The target was an Hpt domain protein from Marinomonas.

Target sequence: MVVDHPHFKSLKDILGRDKLVKVARSYEQDSQAKLIALEQAVQADDLDDVTHLSHSLKSASSNLALVSLASLFAQMEANASQGQTDALGELLQAAKAEYPAALRTLHELL

Starting minibinder sequence: SERERRIREELRELGLGKIRDFREYRPEYAGVADEMERIADETEEVARDPRVDAELVALTIAHLIFVAAGNFELAEEFLEEIKRIIEELRASQ

Predicted structure:
Amino acid sequence: MVVDHPHFKSLKDILGRDKLVKVARSYEQDSQAKLIALEQAVQADDLDDVTHLSHSLKSASSNLALVSLASLFAQMEANASQGQTDALGELLQAAKAEYPAALRTLHELL
Amino acid sequence: SERERRIREELRELGLGKIRDFREYRPEYAGVADEMERIADETEEVARDPRVDAELVALTIAHLIFVAAGNFELAEEFLEEIKRIIEELRASQ
């Protein structure tokens, strides 16, 4: 559920571990920074920034088969783009809670 | 074979979809998306083995991740690898 294992295994088989490690490390640095910025955008009710950051995080997470995180960011993007703020705090907290598990699973599968 | 042709077309559509998504949310890097679309066309022209299509799509996805993250050194490294693969395919034709 945290990771689509067949998808991730396919990436590893295709790219090899060395290349996939580089991709994963770049994702970690970028996603950590963007998650901090996303929290700030939610607190500021900056819905354009929430939409943009959520889309970016959704796309990067999906590319690495982190399907649970990608789903949460997709919901944040959908809510923010429609001007709906009620669920954003809860979705952000769920994403922040899921994020360490996603990173642990990513590292174990490398 | 027809199965391989279907797999290659699916991989091409996957790659083009990722490039289109990137263009939508990073319009300031439209030139990157343009180049990756040209590379997708070159791949279709020179590749014959779906495993090569899969490798080039995976490298394209990684390249776009590096660009979006601002890791331009790794972005360039992966782009150079894509170009090497295409050049070797052309040389073997």
């Amino acid at each position: 559920m945290v990771v689509d294992h067949p998808h991730f295994k396919s990436l590893k088989d295709i790219l090899g571990r060395d290349k996939l490690v580089k991709v994963a490390r770049s994702y970690e640095q970028d996603s950590q920074a963007k998650l901090i910025a996303l929290e700030q955008a939610v607190q500021a009710d900056d819905l354009d920034d929430v939409t943009h950051l959520s889309h970016s995080l959704k796309s990067a997470s999906s590319n690495l088969a982190l399907v649970s995180l990608a789903s949460l960011f997709a919901q944040m993007e959908a809510n923010a783009s429609q001007g709906q703020t009620d669920a954003l705090g809860e979705l952000l907290q769920a994403a922040k809670a899921e994020y360490p598990a996603a990173l642990r699973t990513l590292h174990e599968l490398l | 074979s027809e199965r391989e042709r279907r797999i290659r077309e699916e991989l091409r559509e996957l790659g083009l979809g990722k490039i289109r998504d990137f263009r939508e949310y990073r319009p300031e890097y439209a030139g990157v998306a343009d180049e990756m679309e040209r590379i997708a066309d070159e791949t279709e022209e020179v590749a014959r083995d779906p495993r090569v299509d899969a490798e080039l799509v995976a490298l394209t996805i990684a390249h776009l991740i590096f660009v979006a993250a601002g890791n331009f050194e790794l972005a360039e490294e992966f782009l150079e690898e894509i170009k090497r693969i295409i050049e070797e395919l052309r040389a073997s034709q």

All structures and binding effects described here were predicted by computation, not measured.

## Variant 1: p.Ala62Phe

Binder Ala62, in helix 3, only grazed target Val23. Predicted binding by the p.Ala62Phe variant far surpassed that of the starting design, and the mutation was carried forward.

The new ring packed against target Leu11, Leu15, Val23, Asn63 and Leu64, and several contacts shifted elsewhere, with binder Glu81 now resting on target Lys19. Phenylalanine probably filled a largely hydrophobic pocket that a methyl group had left empty.

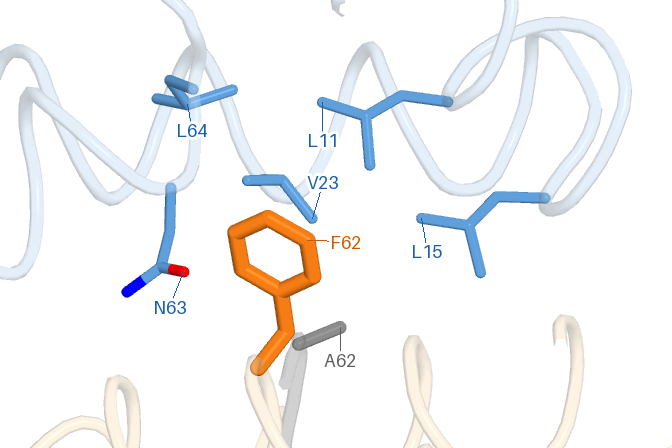
The p.Ala62Phe site, with the old side chain in gray, the new one in orange, and target Leu11, Leu15, Val23, Asn63 and Leu64 in blue. Here and below, any dashes link polar atoms that lie close in one sampled model; the discussion ignores those that don't recur across predictions.

## Variant 2: p.Ile65Gln

One turn along helix 3, binder Ile65 lay against target Ala60 and Asn63. According to the prediction, p.Ile65Gln made the binder better at holding the target, and it joined p.Ala62Phe in the running best.

Glutamine kept the packing on target Ala60 and hydrogen-bonded to Asn63, whose amide likely favored a polar partner. Binder Tyr25 also shifted, trading a hydrogen bond to target Ser56 for bonds to target His52 and Glu77, which may have contributed.

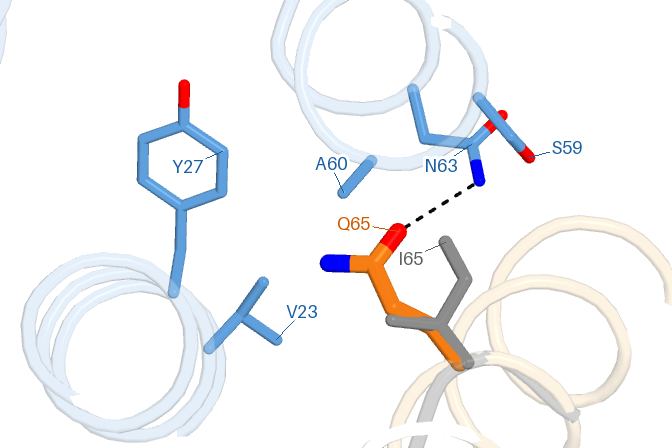
The p.Ile65Gln site with target Val23, Tyr27, Ser59, Ala60 and Asn63.

## Variant 3: p.Phe62Leu

Binder Phe62 sat among target Leu11, Leu15, Val23, Asn63 and Leu64. The p.Phe62Leu form was predicted to grip the target far less tightly than the running best, so phenylalanine stayed.

Leucine reached only target Leu15 and Val23, and binder Ala54, Ala58 and Leu59 lost packing as well. Hydrophobicity alone seemed insufficient: the pocket probably needed the reach and broad face of a ring.

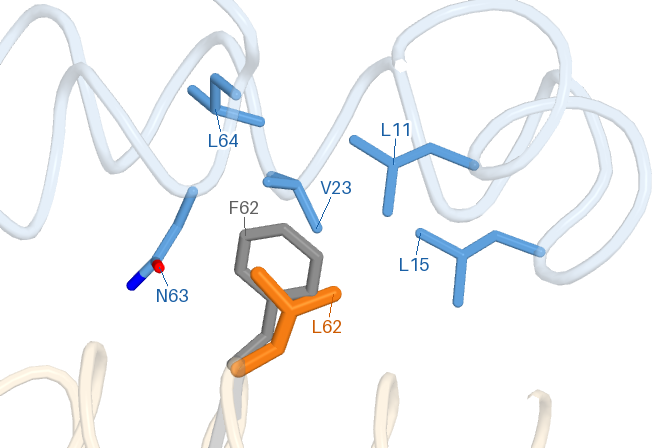
The p.Phe62Leu site with target Leu11, Leu15, Val23, Asn63 and Leu64.

## Variant 4: p.Tyr25Phe

Binder Tyr25, in helix 1, packed against target His55, hydrogen-bonded to target Glu77 and made a backbone hydrogen bond with target His52. For p.Tyr25Phe, the call was that predicted binding was flat, and the running best stood.

Phenylalanine lost both bonds but lay against target His52 and His55. The tyrosine hydroxyl therefore appeared dispensable.

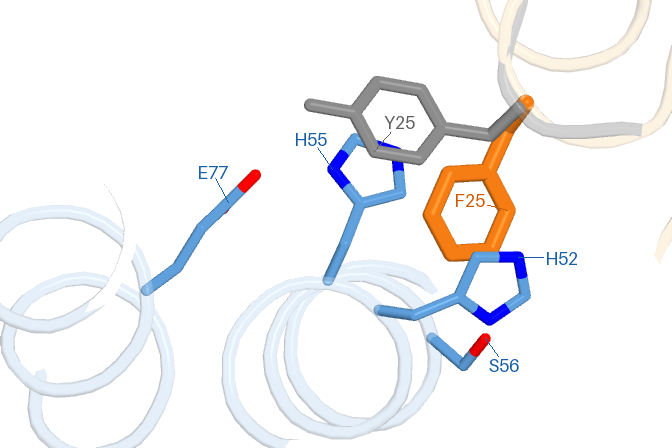
The p.Tyr25Phe site with target His52, His55, Ser56 and Glu77.

## Variant 5: p.Phe78His

In helix 4, binder Phe78 rested on target Lys19 and Val23. The p.Phe78His variant was predicted to be a weaker binder than the running best and was dropped.

Histidine only brushed target Val23. Binder Glu81 lost its salt bridge to target Lys19, and binder Glu77 its packing on target Lys22. The smaller, more polar ring probably covered the valine and the lysine's hydrocarbon stem less well.

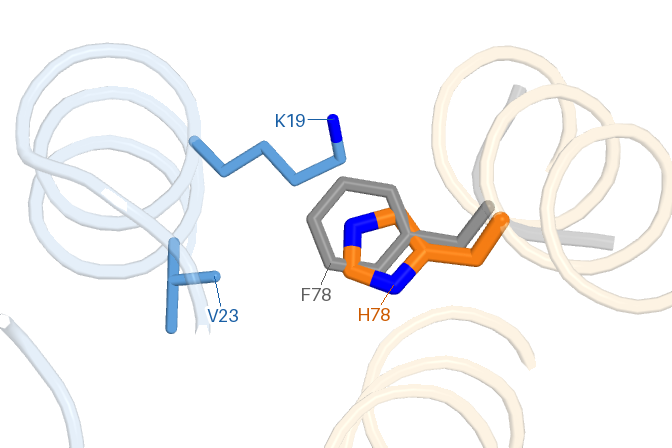
The p.Phe78His site with target Lys19 and Val23.

## Variant 6: p.Asn71Asp

Binder Asn71, in a loop, had marginal contact with target Ser26. Computed binding by the p.Asn71Asp variant resembled that of the running best, which was retained.

Aspartate formed a hydrogen bond to target Ser26. That bond may have done no more than repay the cost of taking water away from a carboxylate.

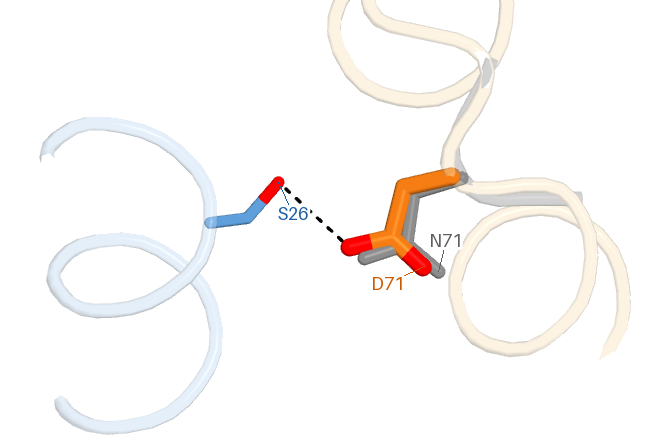
The p.Asn71Asp site with target Ser26.

## Variant 7: p.Lys18Leu

From helix 1, binder Lys18 hydrogen-bonded to target Asn63. According to the prediction, p.Lys18Leu made the binder worse at holding the target, and the running best kept its lysine.

Leucine found no lasting contact, and binder Tyr25 exchanged its backbone bond with target His52 for packing. The likely cause was the loss of a long donor side chain able to reach the target's amide.

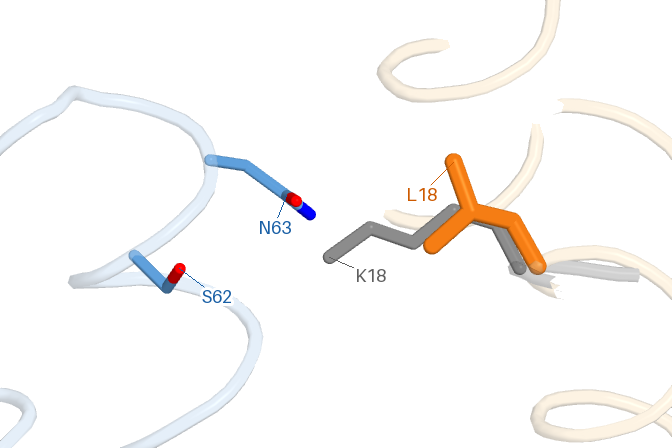
The p.Lys18Leu site with target Ser62 and Asn63.

## Variant 8: p.Arg26Lys

The binder's loop residue Arg26 scarcely reached target His52. The p.Arg26Lys form was modelled as gripping the target about as tightly as the running best and was not adopted.

Lysine made the same glancing contact. Exchanging one positive side chain for another at the periphery presumably changed little for the target.

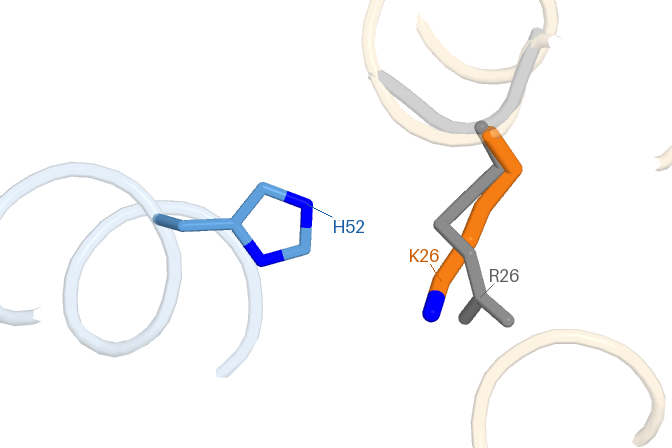
The p.Arg26Lys site with target His52.

## Variant 9: p.Leu74Tyr

Binder Leu74, in helix 4, leaned on target Lys22. The computed call for p.Leu74Tyr was flat binding relative to the running best, so leucine remained.

Tyrosine kept that packing and added a hydrogen bond to target Arg25, while binder Phe66 gained contact with target Lys22. These additions involved long, flexible side chains, which may be why they brought no clear benefit.

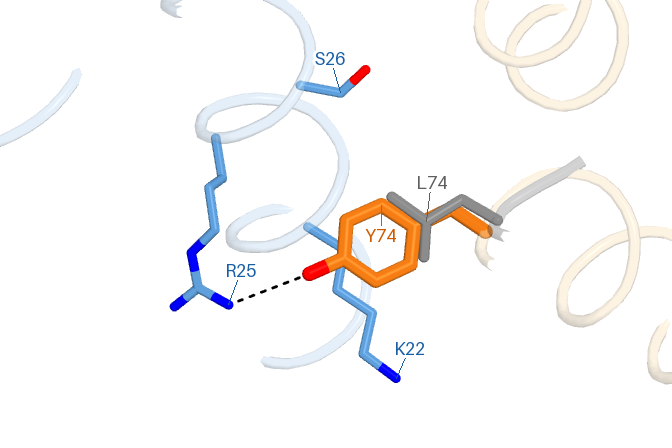
The p.Leu74Tyr site with target Lys22, Arg25 and Ser26.

## Variant 10: p.Phe62Tyr

The p.Phe62Tyr mutation added a hydroxyl to the binder ring that touched target Leu11, Leu15, Val23, Asn63 and Leu64. This variant was essentially no different from the running best in predicted binding, and phenylalanine was kept.

Tyrosine packed against all of these but target Leu64 and hydrogen-bonded to the backbone of Asn63. Set beside alanine and leucine, it suggested that a large aromatic ring was what mattered here.

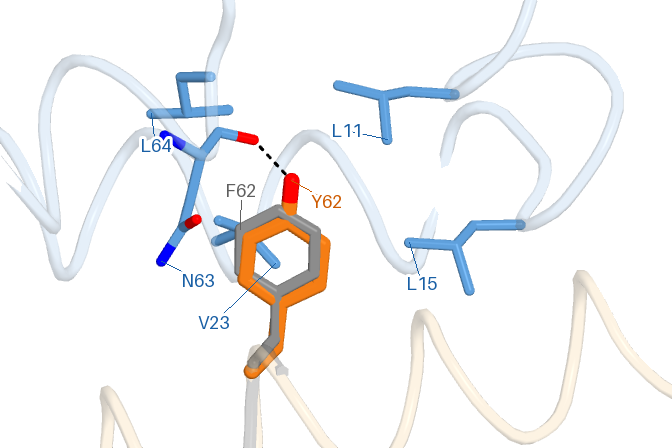
The p.Phe62Tyr site with target Leu11, Leu15, Val23, Asn63 and Leu64.

## Variant 11: p.Asp21Tyr

Binder Asp21, in helix 1, hydrogen-bonded to target His55. Predicted binding by the p.Asp21Tyr variant trailed that of the running best by a wide margin, and the mutation was discarded.

Tyrosine packed against target His55 and bonded to His52 instead. Binder Lys18 switched from target Asn63 to Ser59, and binder Tyr25 lost its hold on both histidines. The bulky ring probably disrupted a polar network that its own contacts could not replace.

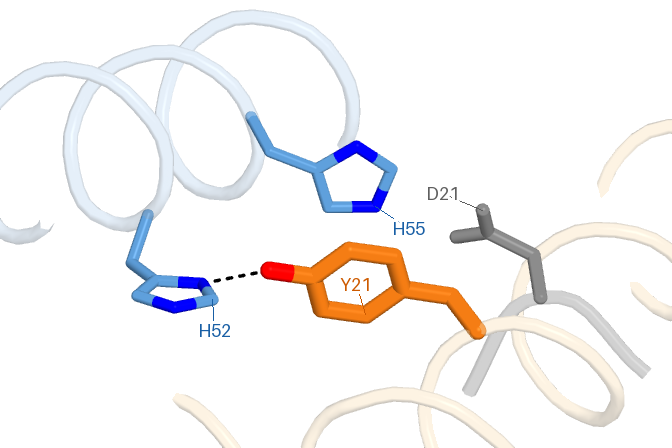
The p.Asp21Tyr site with target His52 and His55.

## Variant 12: p.Tyr25Leu

Binder Tyr25 engaged the target's His52, His55 and Glu77. According to the prediction, p.Tyr25Leu made the binder no better or worse at holding the target, leaving the running best unchanged.

Leucine lost the bond to target Glu77, kept the backbone bond with target His52, and packed against His52, His55 and Ser56. As with phenylalanine, packing seemed to suffice, and here it required no ring.

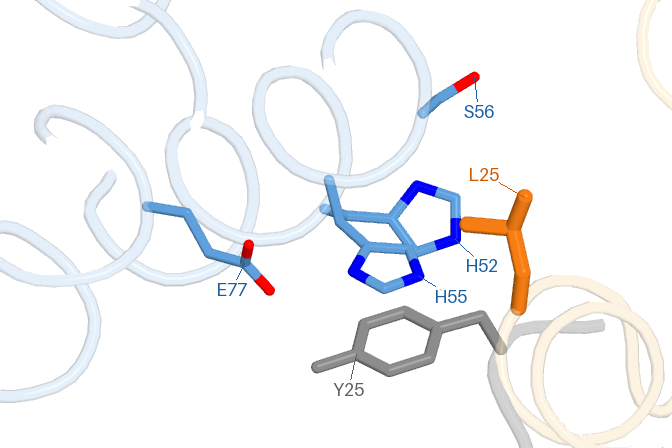
The p.Tyr25Leu site with target His52, His55, Ser56 and Glu77.

## Variant 13: p.Leu59Ile

In helix 3, binder Leu59 sat against target Leu15 and Lys19. The p.Leu59Ile form was predicted to grip the target about as tightly as the running best and was not carried forward.

Isoleucine only skimmed both residues, while binder Arg51 gained a hydrogen bond to the backbone of target Asp13. Either the lost packing was worth little or the new bond offset it.

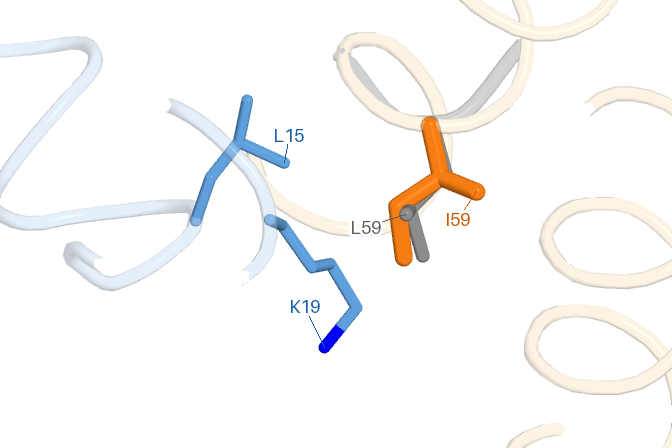
The p.Leu59Ile site with target Leu15 and Lys19.

## Variant 14: p.Ile61His

Binder Ile61, also in helix 3, packed against target Asn63. The call for p.Ile61His was that predicted binding was sharply down from the running best, so isoleucine stayed.

Histidine hardly met target Asn63. Binder Ala54 and Ala58 lost their packing on target Ile14 and Leu15, respectively, although binder Lys18 gained a bond to target Ser59. The flat, polar ring may have fitted poorly enough to unseat part of helix 3.

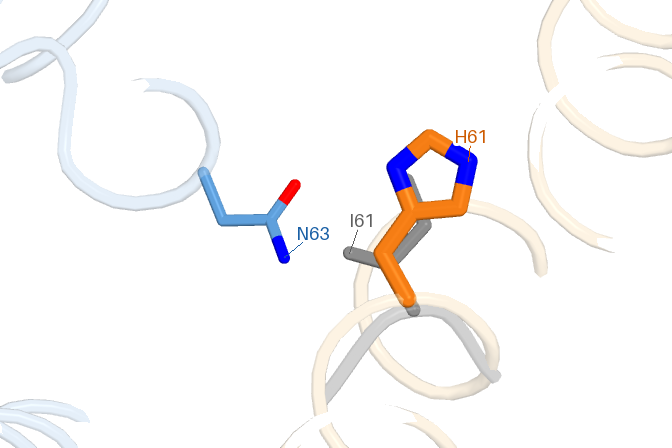
The p.Ile61His site with target Asn63.

## Variant 15: p.Ala58Met

Binder Ala58 touched target Leu15 from helix 3. The p.Ala58Met variant was much the same as the running best in computed binding and was set aside.

Methionine spread across target Ser10, Leu11, Ile14 and Leu15. There was apparently room for it, but the contacts did not explain why the extra packing brought no gain.

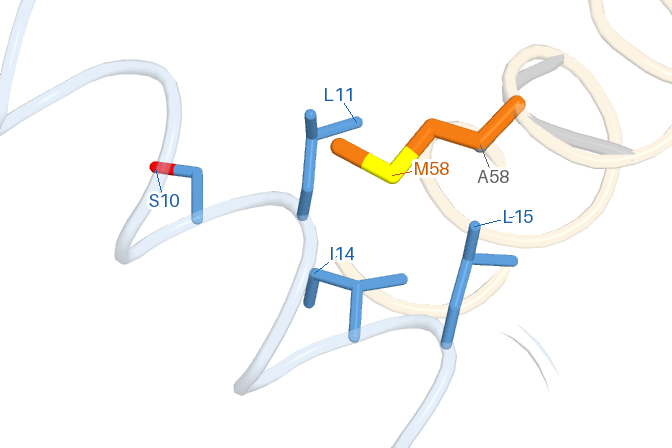
The p.Ala58Met site with target Ser10, Leu11, Ile14 and Leu15.

## Variant 16: p.Glu55Tyr

Early in helix 3, binder Glu55 lay on target Ile14. Modelled binding by the p.Glu55Tyr variant resembled that of the running best, and glutamate was retained.

Tyrosine packed against target Ile14, Leu15 and Lys19 and hydrogen-bonded to that lysine. Contacts at this end of the helix may have been too exposed to water to add much.

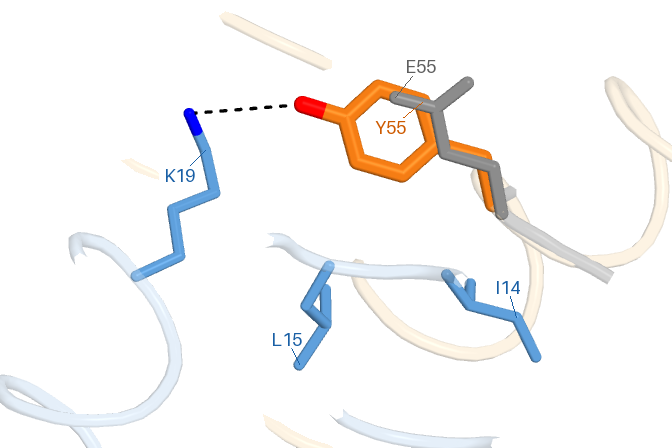
The p.Glu55Tyr site with target Ile14, Leu15 and Lys19.

## Variant 17: p.Asp21Leu

The p.Asp21Leu mutation replaced the binder carboxylate that bonded to target His55 with a hydrocarbon of similar shape. According to the prediction, it made the binder far worse than the running best at holding the target, and it was dropped.

Leucine made no stable contact. As in p.Asp21Tyr, binder Lys18 lost target Asn63, and binder Tyr25 lost target His52 and His55. Since leucine is much smaller than tyrosine, the missing carboxylate was a likelier shared cause than bulk alone.

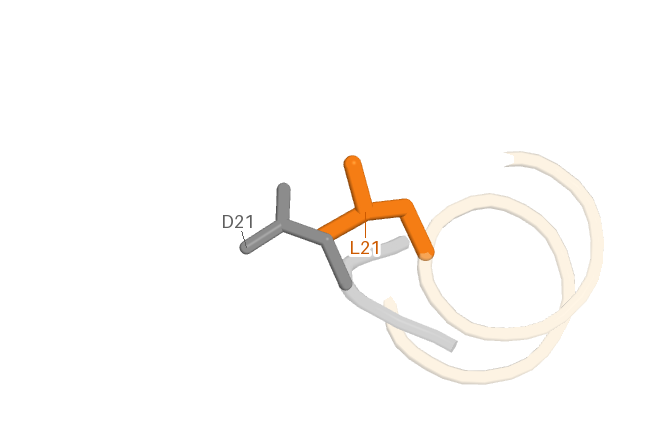
The p.Asp21Leu site, with the old binder laid onto the new pose and no target residue close enough to be drawn.

## Variant 18: p.Leu79Lys

Binder Leu79, in helix 4, had no persistent contact with the target. The p.Leu79Lys form was computed to grip the target about as tightly as the running best, which stood.

Lysine made no lasting contact either, so the added charge probably lay outside the interface.

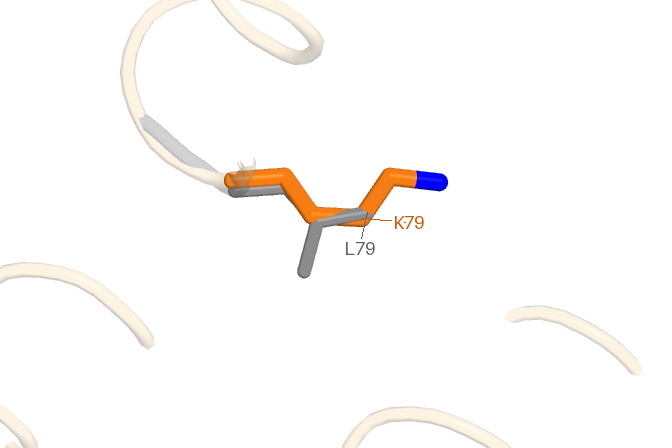
The p.Leu79Lys site, with no target residue near enough to be drawn.

## Variant 19: p.Asp21Glu

The p.Asp21Glu mutation lengthened the binder side chain that bonded to target His55 by one methylene. The predicted call was flat binding against the running best, and aspartate remained.

Glutamate kept the hydrogen bond and also packed against target His55, though binder Tyr25 lost its backbone bond with target His52. Together with tyrosine and leucine, this pointed to a need for a carboxylate, with some latitude in length.

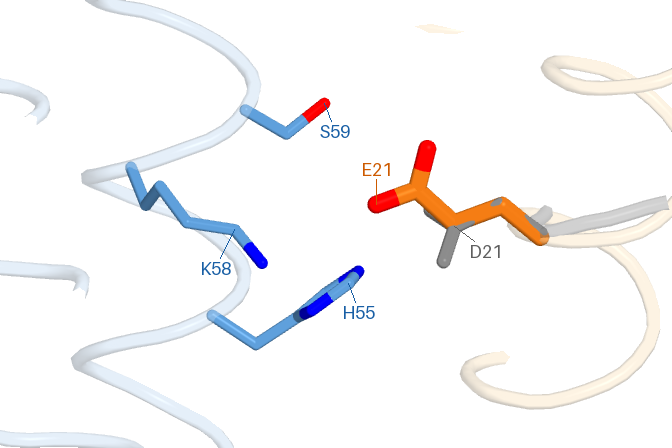
The p.Asp21Glu site with target His55, Lys58 and Ser59.

## The final design

The overall best design carried p.Ala62Phe and p.Ile65Gln. It was predicted to bind far better than the start, and its interface was modelled with confidence.

Final sequence: SERERRIREELRELGLGKIRDFREYRPEYAGVADEMERIADETEEVARDPRVDAELVALTIFHLQFVAAGNFELAEEFLEEIKRIIEELRASQ

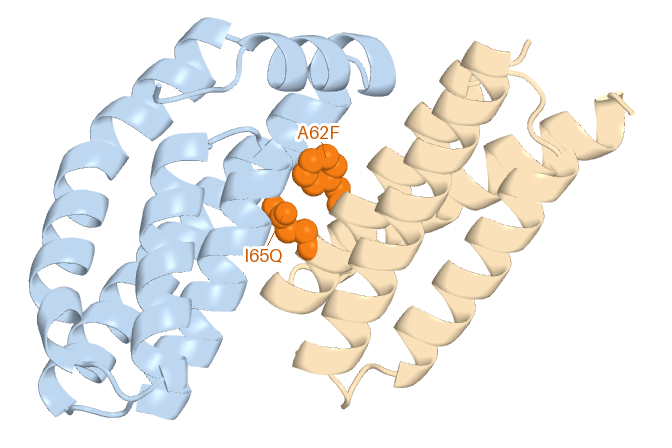
The whole final complex, with the target in pale blue, the binder in pale orange and the side chains that differ from the start as orange spheres.

## What the predictions favored

Above all, the predictions favored a large aromatic residue, phenylalanine or tyrosine, at binder position 62, in the pocket around target Leu11, Leu15 and Val23. Hydrophobic support came from binder Ile61 against target Asn63 and from binder Phe78 over target Lys19 and Val23.

They also favored specific polar partners: glutamine at binder position 65 and lysine at 18 for target Asn63, and aspartate or glutamate at binder position 21 for target His55. Binder position 25 accepted tyrosine, phenylalanine or leucine, each of which packed against that histidine.

The changes to avoid in the binder were alanine or leucine at 62, histidine at 61 or 78, leucine at 18, and loss of the carboxylate at 21. The substitutions tried at binder positions 26, 55, 58, 59, 71, 74 and 79 were tolerated but left predicted binding about the same, even when they added contacts.